The surface that this binder covered was a mostly helical patch on the topology modulation protein from Enterococcaceae, with aliphatic and aromatic side chains through its middle and charged ones around its rim. A 64-residue minibinder lay across it on two helices. Every structure and outcome here was computed rather than measured, with each effect worked out by comparing predicted interfaces.

The target's sequence was: MNLQTSKRILIIGSPGSGKSTLAGILEKKLSLPVIHLDQINWKNNKETLSSQEFDEKLISILSSRVWIIDGNYNRTLELRIQAADTVIWLDFPRLLCVYRVLKRYILGKFRESSYGNPNRLEKEFISFIWHFNKTNKPNMLFLMKKYEKNCQFYQIKRPKEIKQLFV

The binder started as: MSDSDKEVIDYVIEILKQSKDELEKLKENSSSSSSSSDDDDDYEENKLYLKFMYEEIKELKKLI

Here is the predicted structure of the unmutated complex.
């Protein structure tokens, strides 16, 4: 499919699905700025934004003509889809996502994180990944149908299918 | 070993056991129906991911 005309791209998927990697590739190929929602949610290394502060920042970003947004934050999903012209859903198997997160954590024990995220892994985060599709897929399918006339949707079920975005 | 690391290892082992049971169910389905390409792909992908997960648990235990 042709992303060359896309201006406002939303990338959705479980932690460990490769959203940030895809965002970086698209930033280079399309010359669109990338916003990582998990980085916006932090005031500093210790504090997160209130919901109101986050929403105000998000609304400001969504009002821009061009962007790539990497992040889930289910509470604001519909708002973000309404502003997007393209949605890429990395719908990968949960075992793969857990594997990638665990591998990243293990590698991170030998390296400092440079992106402001602490190098920590908790059971609850693994559980979030493990249940991500059960929790999020029904709503995502509903929103895809609701907004199919306003927005281009790509559901990518396996990593090898990512190259379909560039054909 | 931190308490957080131990909880992660224990939880991952639990989901690996669940996934192994599910994989055995996929193998039984593949045997009972003439080879379906979708079922075979799911089986082989899950088998590969399970192998990777056991290797990562082994590596994590070495670090802690």

At the outset, the binder's first helix ran from the target's L121 past W130 to R94, and its second ran from the target's R158 over L95 and Y99 to F110. Each round edited the best design so far, which I'll call the template. Throughout, residues numbered up to 64 are the binder's, and those with higher numbers are the target's.

Round one made N46->A, E56->A and L63->I, which together were expected to help. The binder's E56 had rested against the target's Y99, K103 and I106, whereas alanine sat against Y99 and L102, and a small nonpolar group plausibly suited that greasy spot better than a carboxylate. I63 kept leucine's partners, I106, K109 and F110, and A46 only grazed L95. The gain came even though S4 and D5 lost their polar bonds to the target. All three edits entered the template.

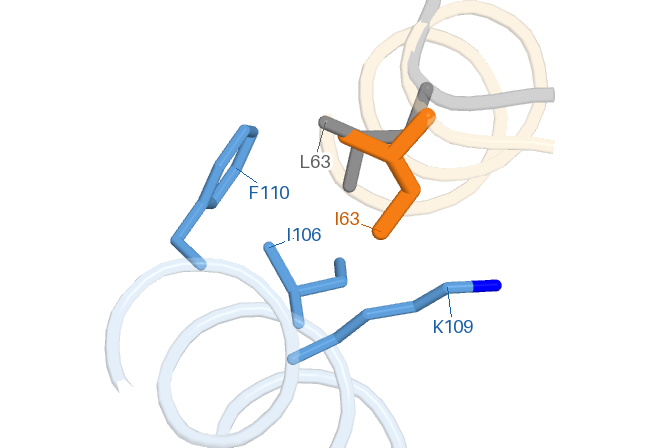
The binder's L63->I is shown with the old side chain in gray, the new one in orange, and the target's I106, K109 and F110 in blue. Here and below, any dashes link polar atoms that lie close in one sampled model; the text goes by what most predictions agree on, which may be fewer bonds.

Round two brought S4->W, F52->Y and I63->N, and was expected to make little difference. Where serine had brushed the target's L121, tryptophan lay against R120 and E122, and Y52 stayed on Y99. N63 gave up isoleucine's packing and scarcely reached I106. Gains on one helix may have offset losses on the other, and the template stood.

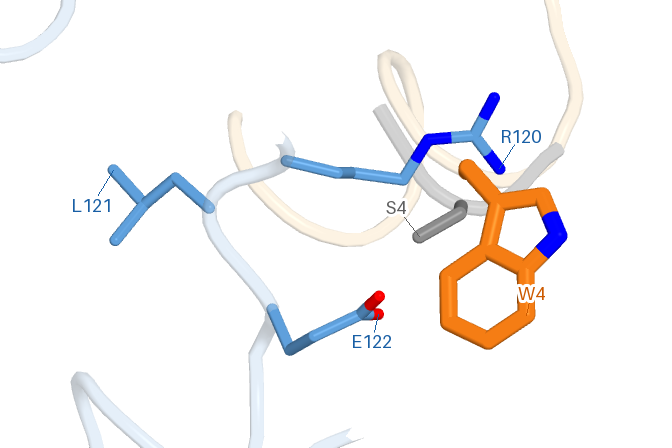
The binder's S4->W appears beside the target's R120, L121 and E122.

In round three, V12->W, I15->F and S19->V were expected to hurt badly. In the template, V12 met the target's L102, I15 met V98 and W130, and S19 met L95. The variant could not be placed reliably, so there were no new contacts to read. My inference is that the large rings crowded a face that already fitted closely.

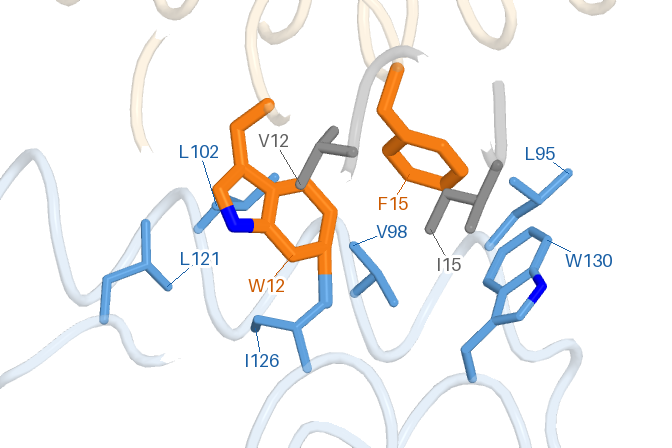
The edits V12->W and I15->F are drawn among target residues including V98, L102, I126 and W130.

Round four combined S4->D, I15->Q and E59->F, a set expected to hurt greatly. No trustworthy pose emerged. Glutamine would have put a polar amide where isoleucine covered the target's V98 and W130, a likely cost, though the new charge near L121 or the new ring near I106 could also have contributed.

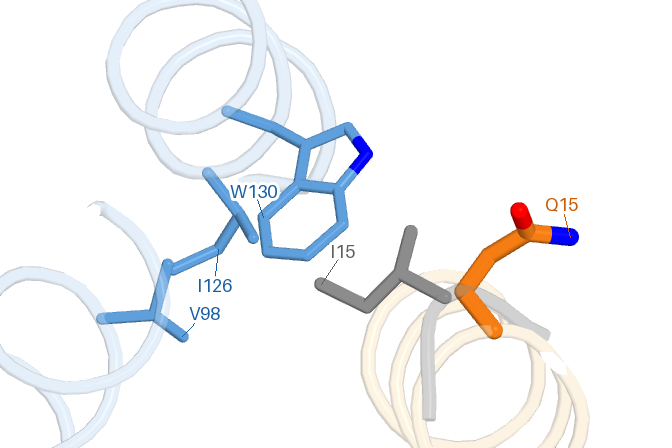
The I15->Q variant is laid onto the earlier design's pose, by the target's V98, I126 and W130.

Next came Q18->T, L50->F and I63->E, and this fifth round was expected to hurt. E63 held on to the target's F110 but let go of I106 and K109, perhaps because a carboxylate makes a poor cover for a nonpolar patch. T18 lost a faint contact with W130, while F50 stayed on L95. The polar bonds of S4 and D5 returned without making up the difference.

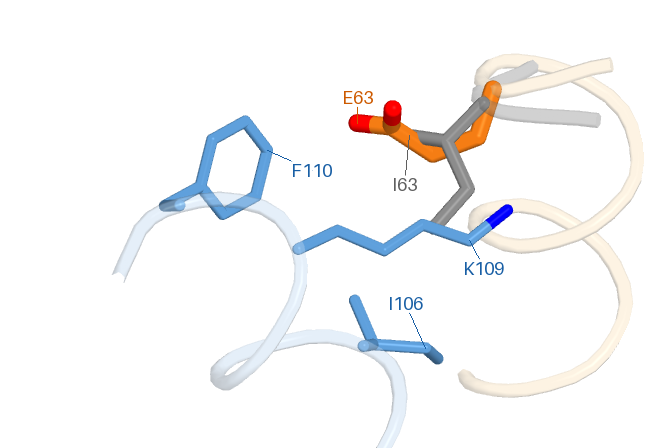
The binder's I63->E is seen with the target's I106, K109 and F110.

Round six tried Y11->L, L50->A and E55->N, with the combination expected to hurt. Leucine still lay against the target's K123, I126 and S127, but had no hydroxyl for tyrosine's hydrogen bond to S127. A50 hardly reached L95, and position 55 had no lasting contact in either form. Thinner cover over L95 was one plausible cause, possibly together with the missing bond.

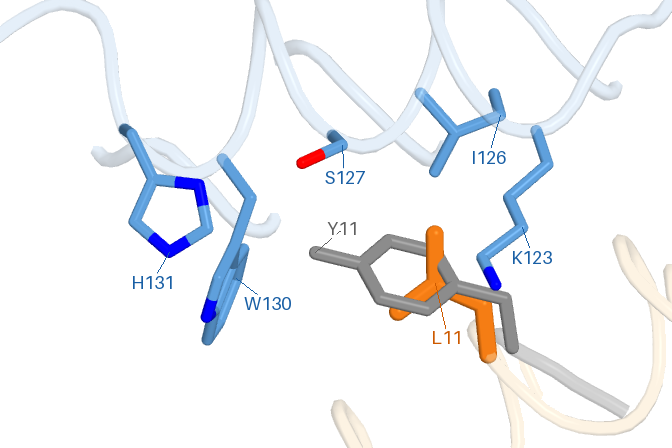
The edit Y11->L is pictured against the target's K123, I126 and S127.

For round seven the edits were V8->N, E45->Q and E59->L, and they were expected to hurt severely. V8 had nestled against the target's loop at L121 and E122, E45 had skimmed R158, and E59 had leaned on I106. The variant's placement was uncertain. Burying asparagine's amide in place of valine may have been costly, as may removing a negative charge near an arginine.

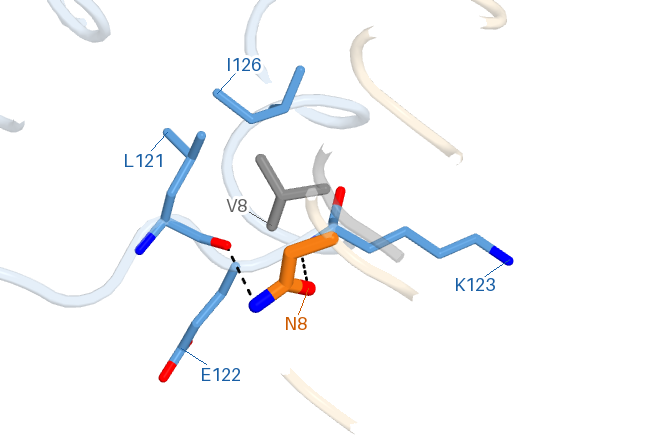
The binder's V8->N is shown near the target's L121, E122, K123 and I126.

Q18->K, A46->N and L50->T made up round eight, which was expected to hurt a great deal. The prediction settled on no dependable arrangement. Since N46 merely restored a starting residue, suspicion fell more on the shorter, more polar threonine at the target's L95, or on the lysine beside W130.

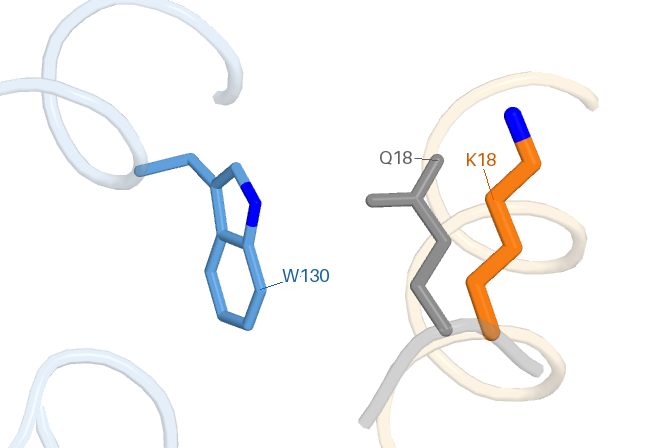
The Q18->K variant is overlaid on the earlier design's pose, next to the target's W130.

Round nine introduced Y49->F, E59->D and I63->H, together expected to hurt heavily. Y49 had covered the target's P93, L95 and L96, but phenylalanine turned up at Y99 instead. Neither D59 nor H63 kept a stable contact, where both old residues had met I106. This suggested that the second helix had shifted out of its seat, although the edit responsible could not be singled out.

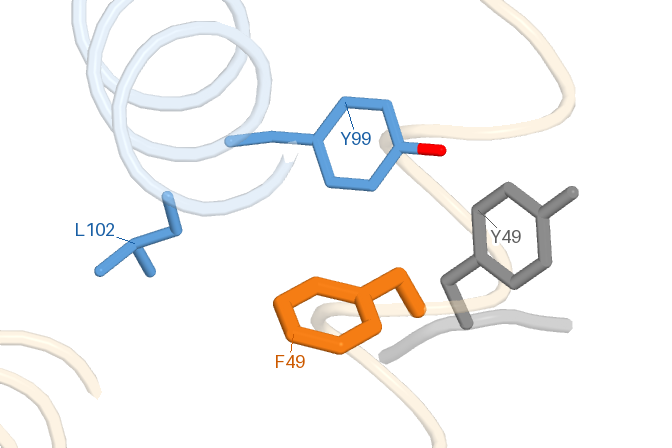
The edit Y49->F is drawn by the target's Y99 and L102, with the old binder laid onto the new pose.

In round ten, Y11->L, D39->E and F52->D were expected to hurt sharply, and the binder had no credible position on the target. D39 had made no regular contact, and Y11 had bonded to S127. The likeliest trouble was F52->D, which replaced a ring lying against the target's Y99 with a short, charged group that prefers water.

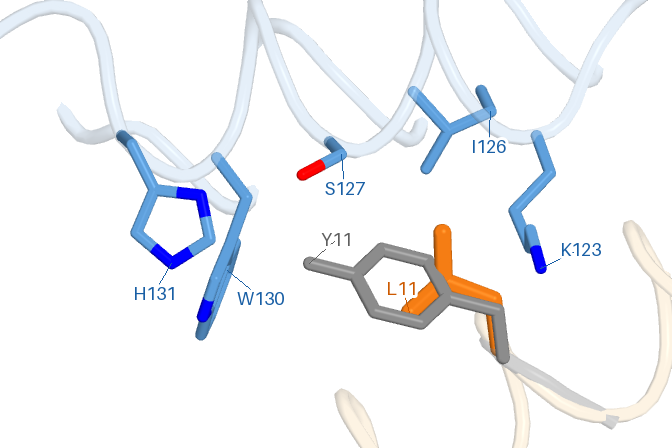
The binder's Y11->L appears with the target's K123, I126, S127, W130 and H131.

Round eleven's edits, E7->I, Y11->F and E22->D, were expected to hurt. I7 made fuller contact with the target's K123, and F11 kept tyrosine's neighbours without the bond to S127. The shorter D22 lost a light touch on R94. Elsewhere, I15 came away from V98 and I63 from K109, so several small losses may have added up.

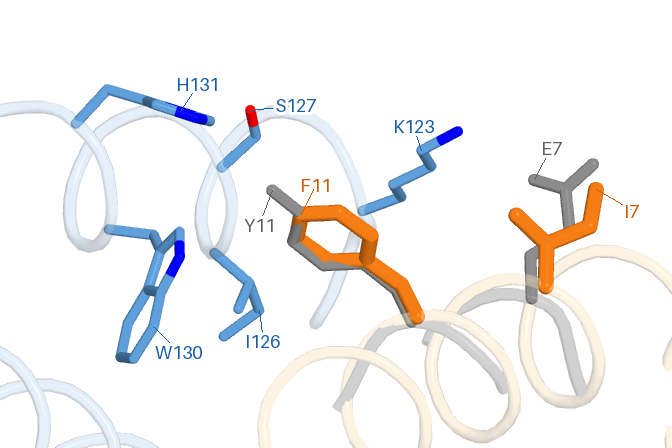
The edits Y11->F and E7->I are shown alongside the target's K123, I126 and S127.

With Y11->L, M53->L and E59->A, round twelve was expected neither to help nor to hurt appreciably, and the template was kept. M53 had reached across the target's L95, V98, Y99 and L102, whereas leucine met only Y99. A59 nearly left I106, and L11 lacked the bond to S127, though E7 settled against K123. The contacts did not explain why these losses cost so little, but that hydrogen bond was evidently dispensable here.

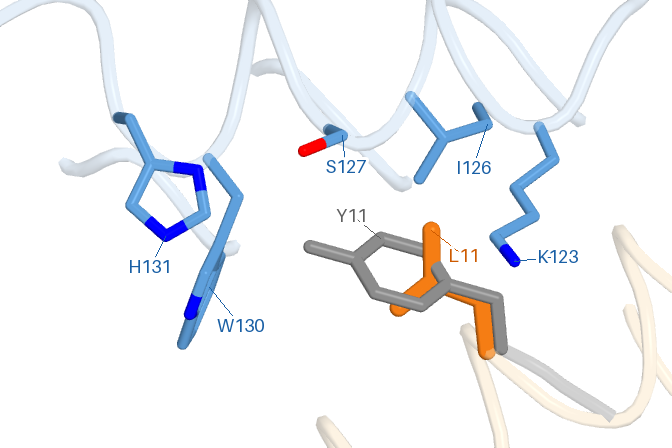
The target's K123, I126, S127 and W130 are drawn around the binder's Y11->L.

Round thirteen put in Y11->I, I15->A and S19->D, which were expected to hurt badly. Without a reliable pose, I can only reason from the old contacts. Smaller side chains at 11 and 15 would have left the target's I126 and W130 less covered, and aspartate would have brought a charge up against L95.

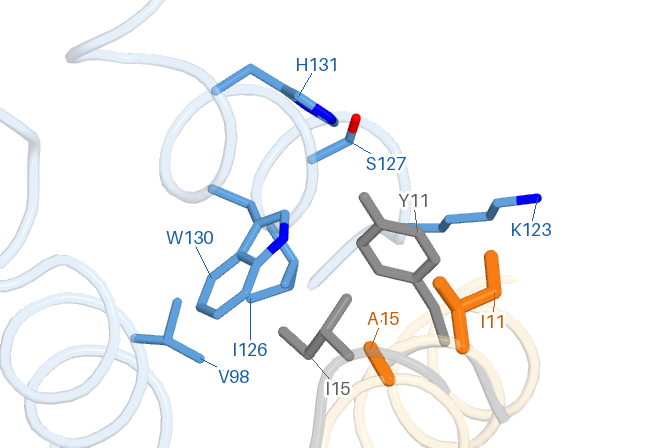
The variant with Y11->I and I15->A is laid onto the earlier design's pose, by the target's V98, I126, S127 and W130.

The fourteenth round consisted of Q18->N, S19->I and L50->M, and was expected to hurt greatly. I19 lay against the target's W130, where serine had sat on L95, and M50 only brushed L95. N18 lost glutamine's slight contact with W130. Both helices had thus loosened their hold on L95, which may have been what mattered.

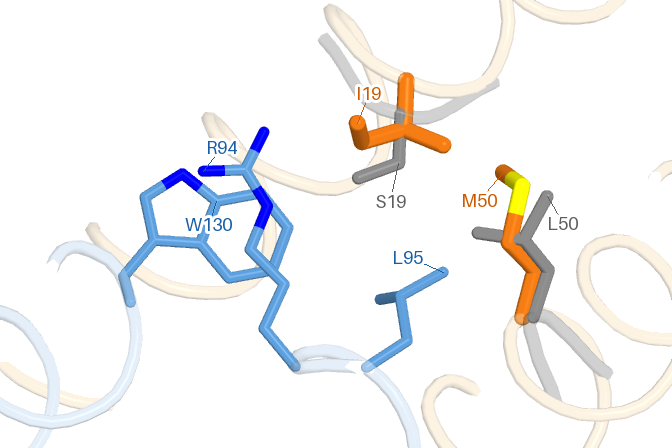
The edits S19->I and L50->M are seen with the target's R94, L95 and W130.

Y11->S, I15->F and F52->V followed in round fifteen and were expected to hurt severely. The complex was too uncertain to interpret. Serine and valine removed the rings that had covered the target's I126 and Y99, while phenylalanine added one beside V98 and W130. Presumably bulk was lost where there was room for it and added where there was little.

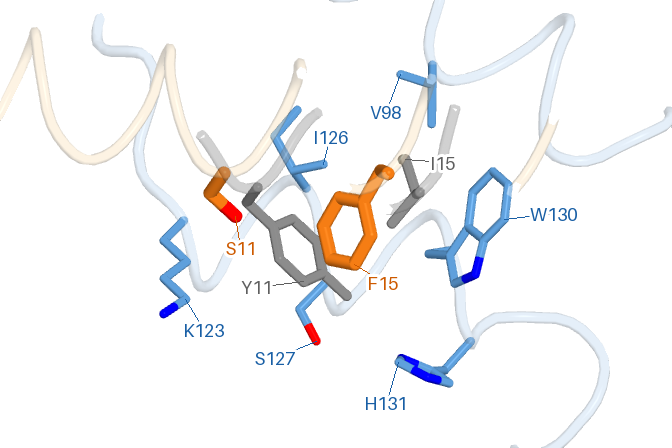
The binder's Y11->S and I15->F appear among the target's V98, K123, I126, S127 and W130.

Round sixteen made I15->V, S19->N and A46->L, a trio expected to hurt heavily. It gave no convincing pose. Valine shortened the side chain facing the target's V98 and W130 by just one carbon, while the other edits enlarged small residues next to L95. Crowding around L95 was therefore as plausible a cause as looser packing at position 15.

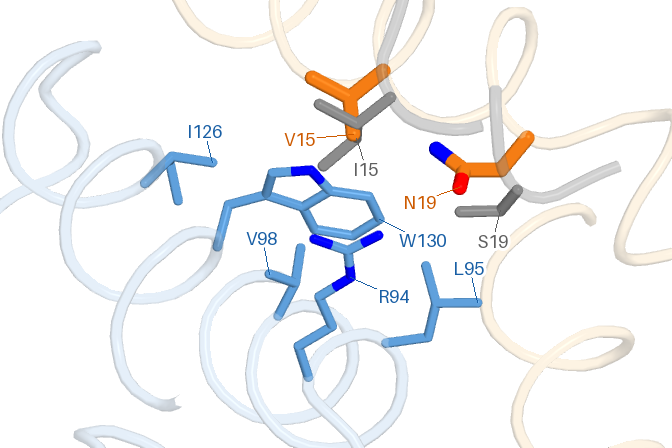
The edits I15->V and S19->N are pictured with the target's R94, L95, V98 and W130.

In round seventeen, S4->P, D41->E and M53->F were expected to help greatly. D41 had made no lasting contact in the template, but glutamate, one carbon longer, lay against the target's R158 and formed salt bridges with R158 and K160. F53 kept methionine's partners, L95, V98, Y99 and L102, and its broad, rigid ring may have filled that hydrophobic hollow more fully. P4 had no regular contact with the target.

Elsewhere, Q18 gained a hydrogen bond to W130, I15 left V98, and E7 came close to the like-charged E124. Both the salt bridges and the ring were plausible sources of the gain, but neither was tested alone. All three edits were carried into the template.

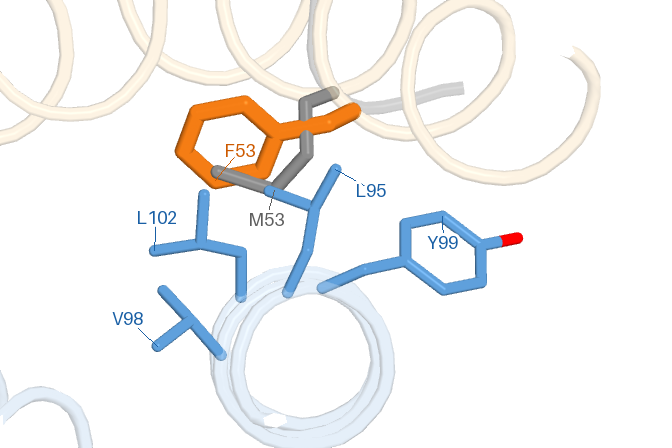
The binder's M53->F is shown among the target's L95, V98, Y99 and L102.

Round eighteen applied E7->I, Y11->H and F53->I to that template, and was expected to hurt a great deal. No dependable pose was found, even though the acid near the target's E124 was gone. The branched isoleucine may have fitted poorly where F53 had spanned L95 to L102, and the smaller, more polar histidine may have covered I126 less well than tyrosine.

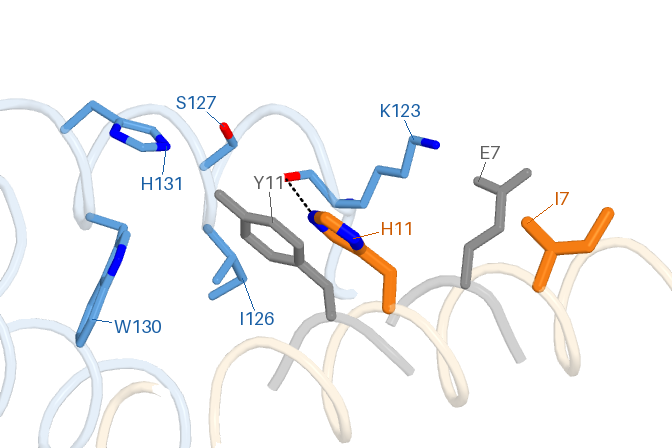
The edits Y11->H and E7->I are drawn with the target's K123, I126 and S127.

The best design overall was therefore the one from round seventeen, predicted to be far better than the start and modelled with a confident interface. It carried N46->A, E56->A and L63->I from round one, plus S4->P, D41->E and M53->F.

Its sequence was: MSDPDKEVIDYVIEILKQSKDELEKLKENSSSSSSSSDDDEDYEEAKLYLKFFYEAIKELKKII

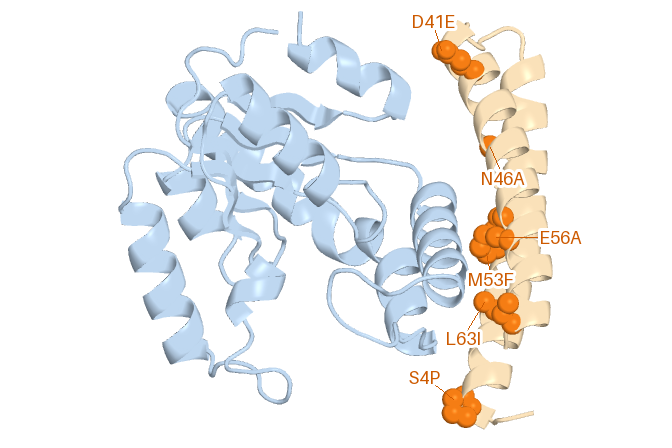
The whole final complex is shown with the target in pale blue, the binder in pale orange, and the side chains that differ from the start as orange spheres.

So what did this target want from a binder? Because edits always came in groups, each preference is an inference. Above all, the predictions favored hydrophobic cover over the target's L95, V98, Y99 and L102. The binder's second helix supplied it with rings at 49, 52 and 53, leucine at 50 and a small alanine at 56, while L60 and I63 extended the cover over Y105 and I106. At the rim, they favored acidic residues at 41, 42 and 45 facing R158, with glutamate at 41 also reaching K160.

On the first helix, the predictions favored a close fit: valines at 8 and 12, isoleucine at 15 against W130, and a small serine at 19 against L95, with Q18 bonding to W130 and E22 pairing with R94. Position 11 suited a sizeable side chain over I126, with tyrosine retained and leucine tolerated in one combination.

As for what to avoid, every round that altered I15 or S19 was expected to hurt greatly, and every one that replaced L50 was expected to hurt. Polar or charged replacements for V8 and F52, in the form of asparagine and aspartate, also belonged to sets that fared very poorly. The predictions favored keeping the middle of the interface snug and nonpolar, and placing charges at the edge, where the target offered opposite ones.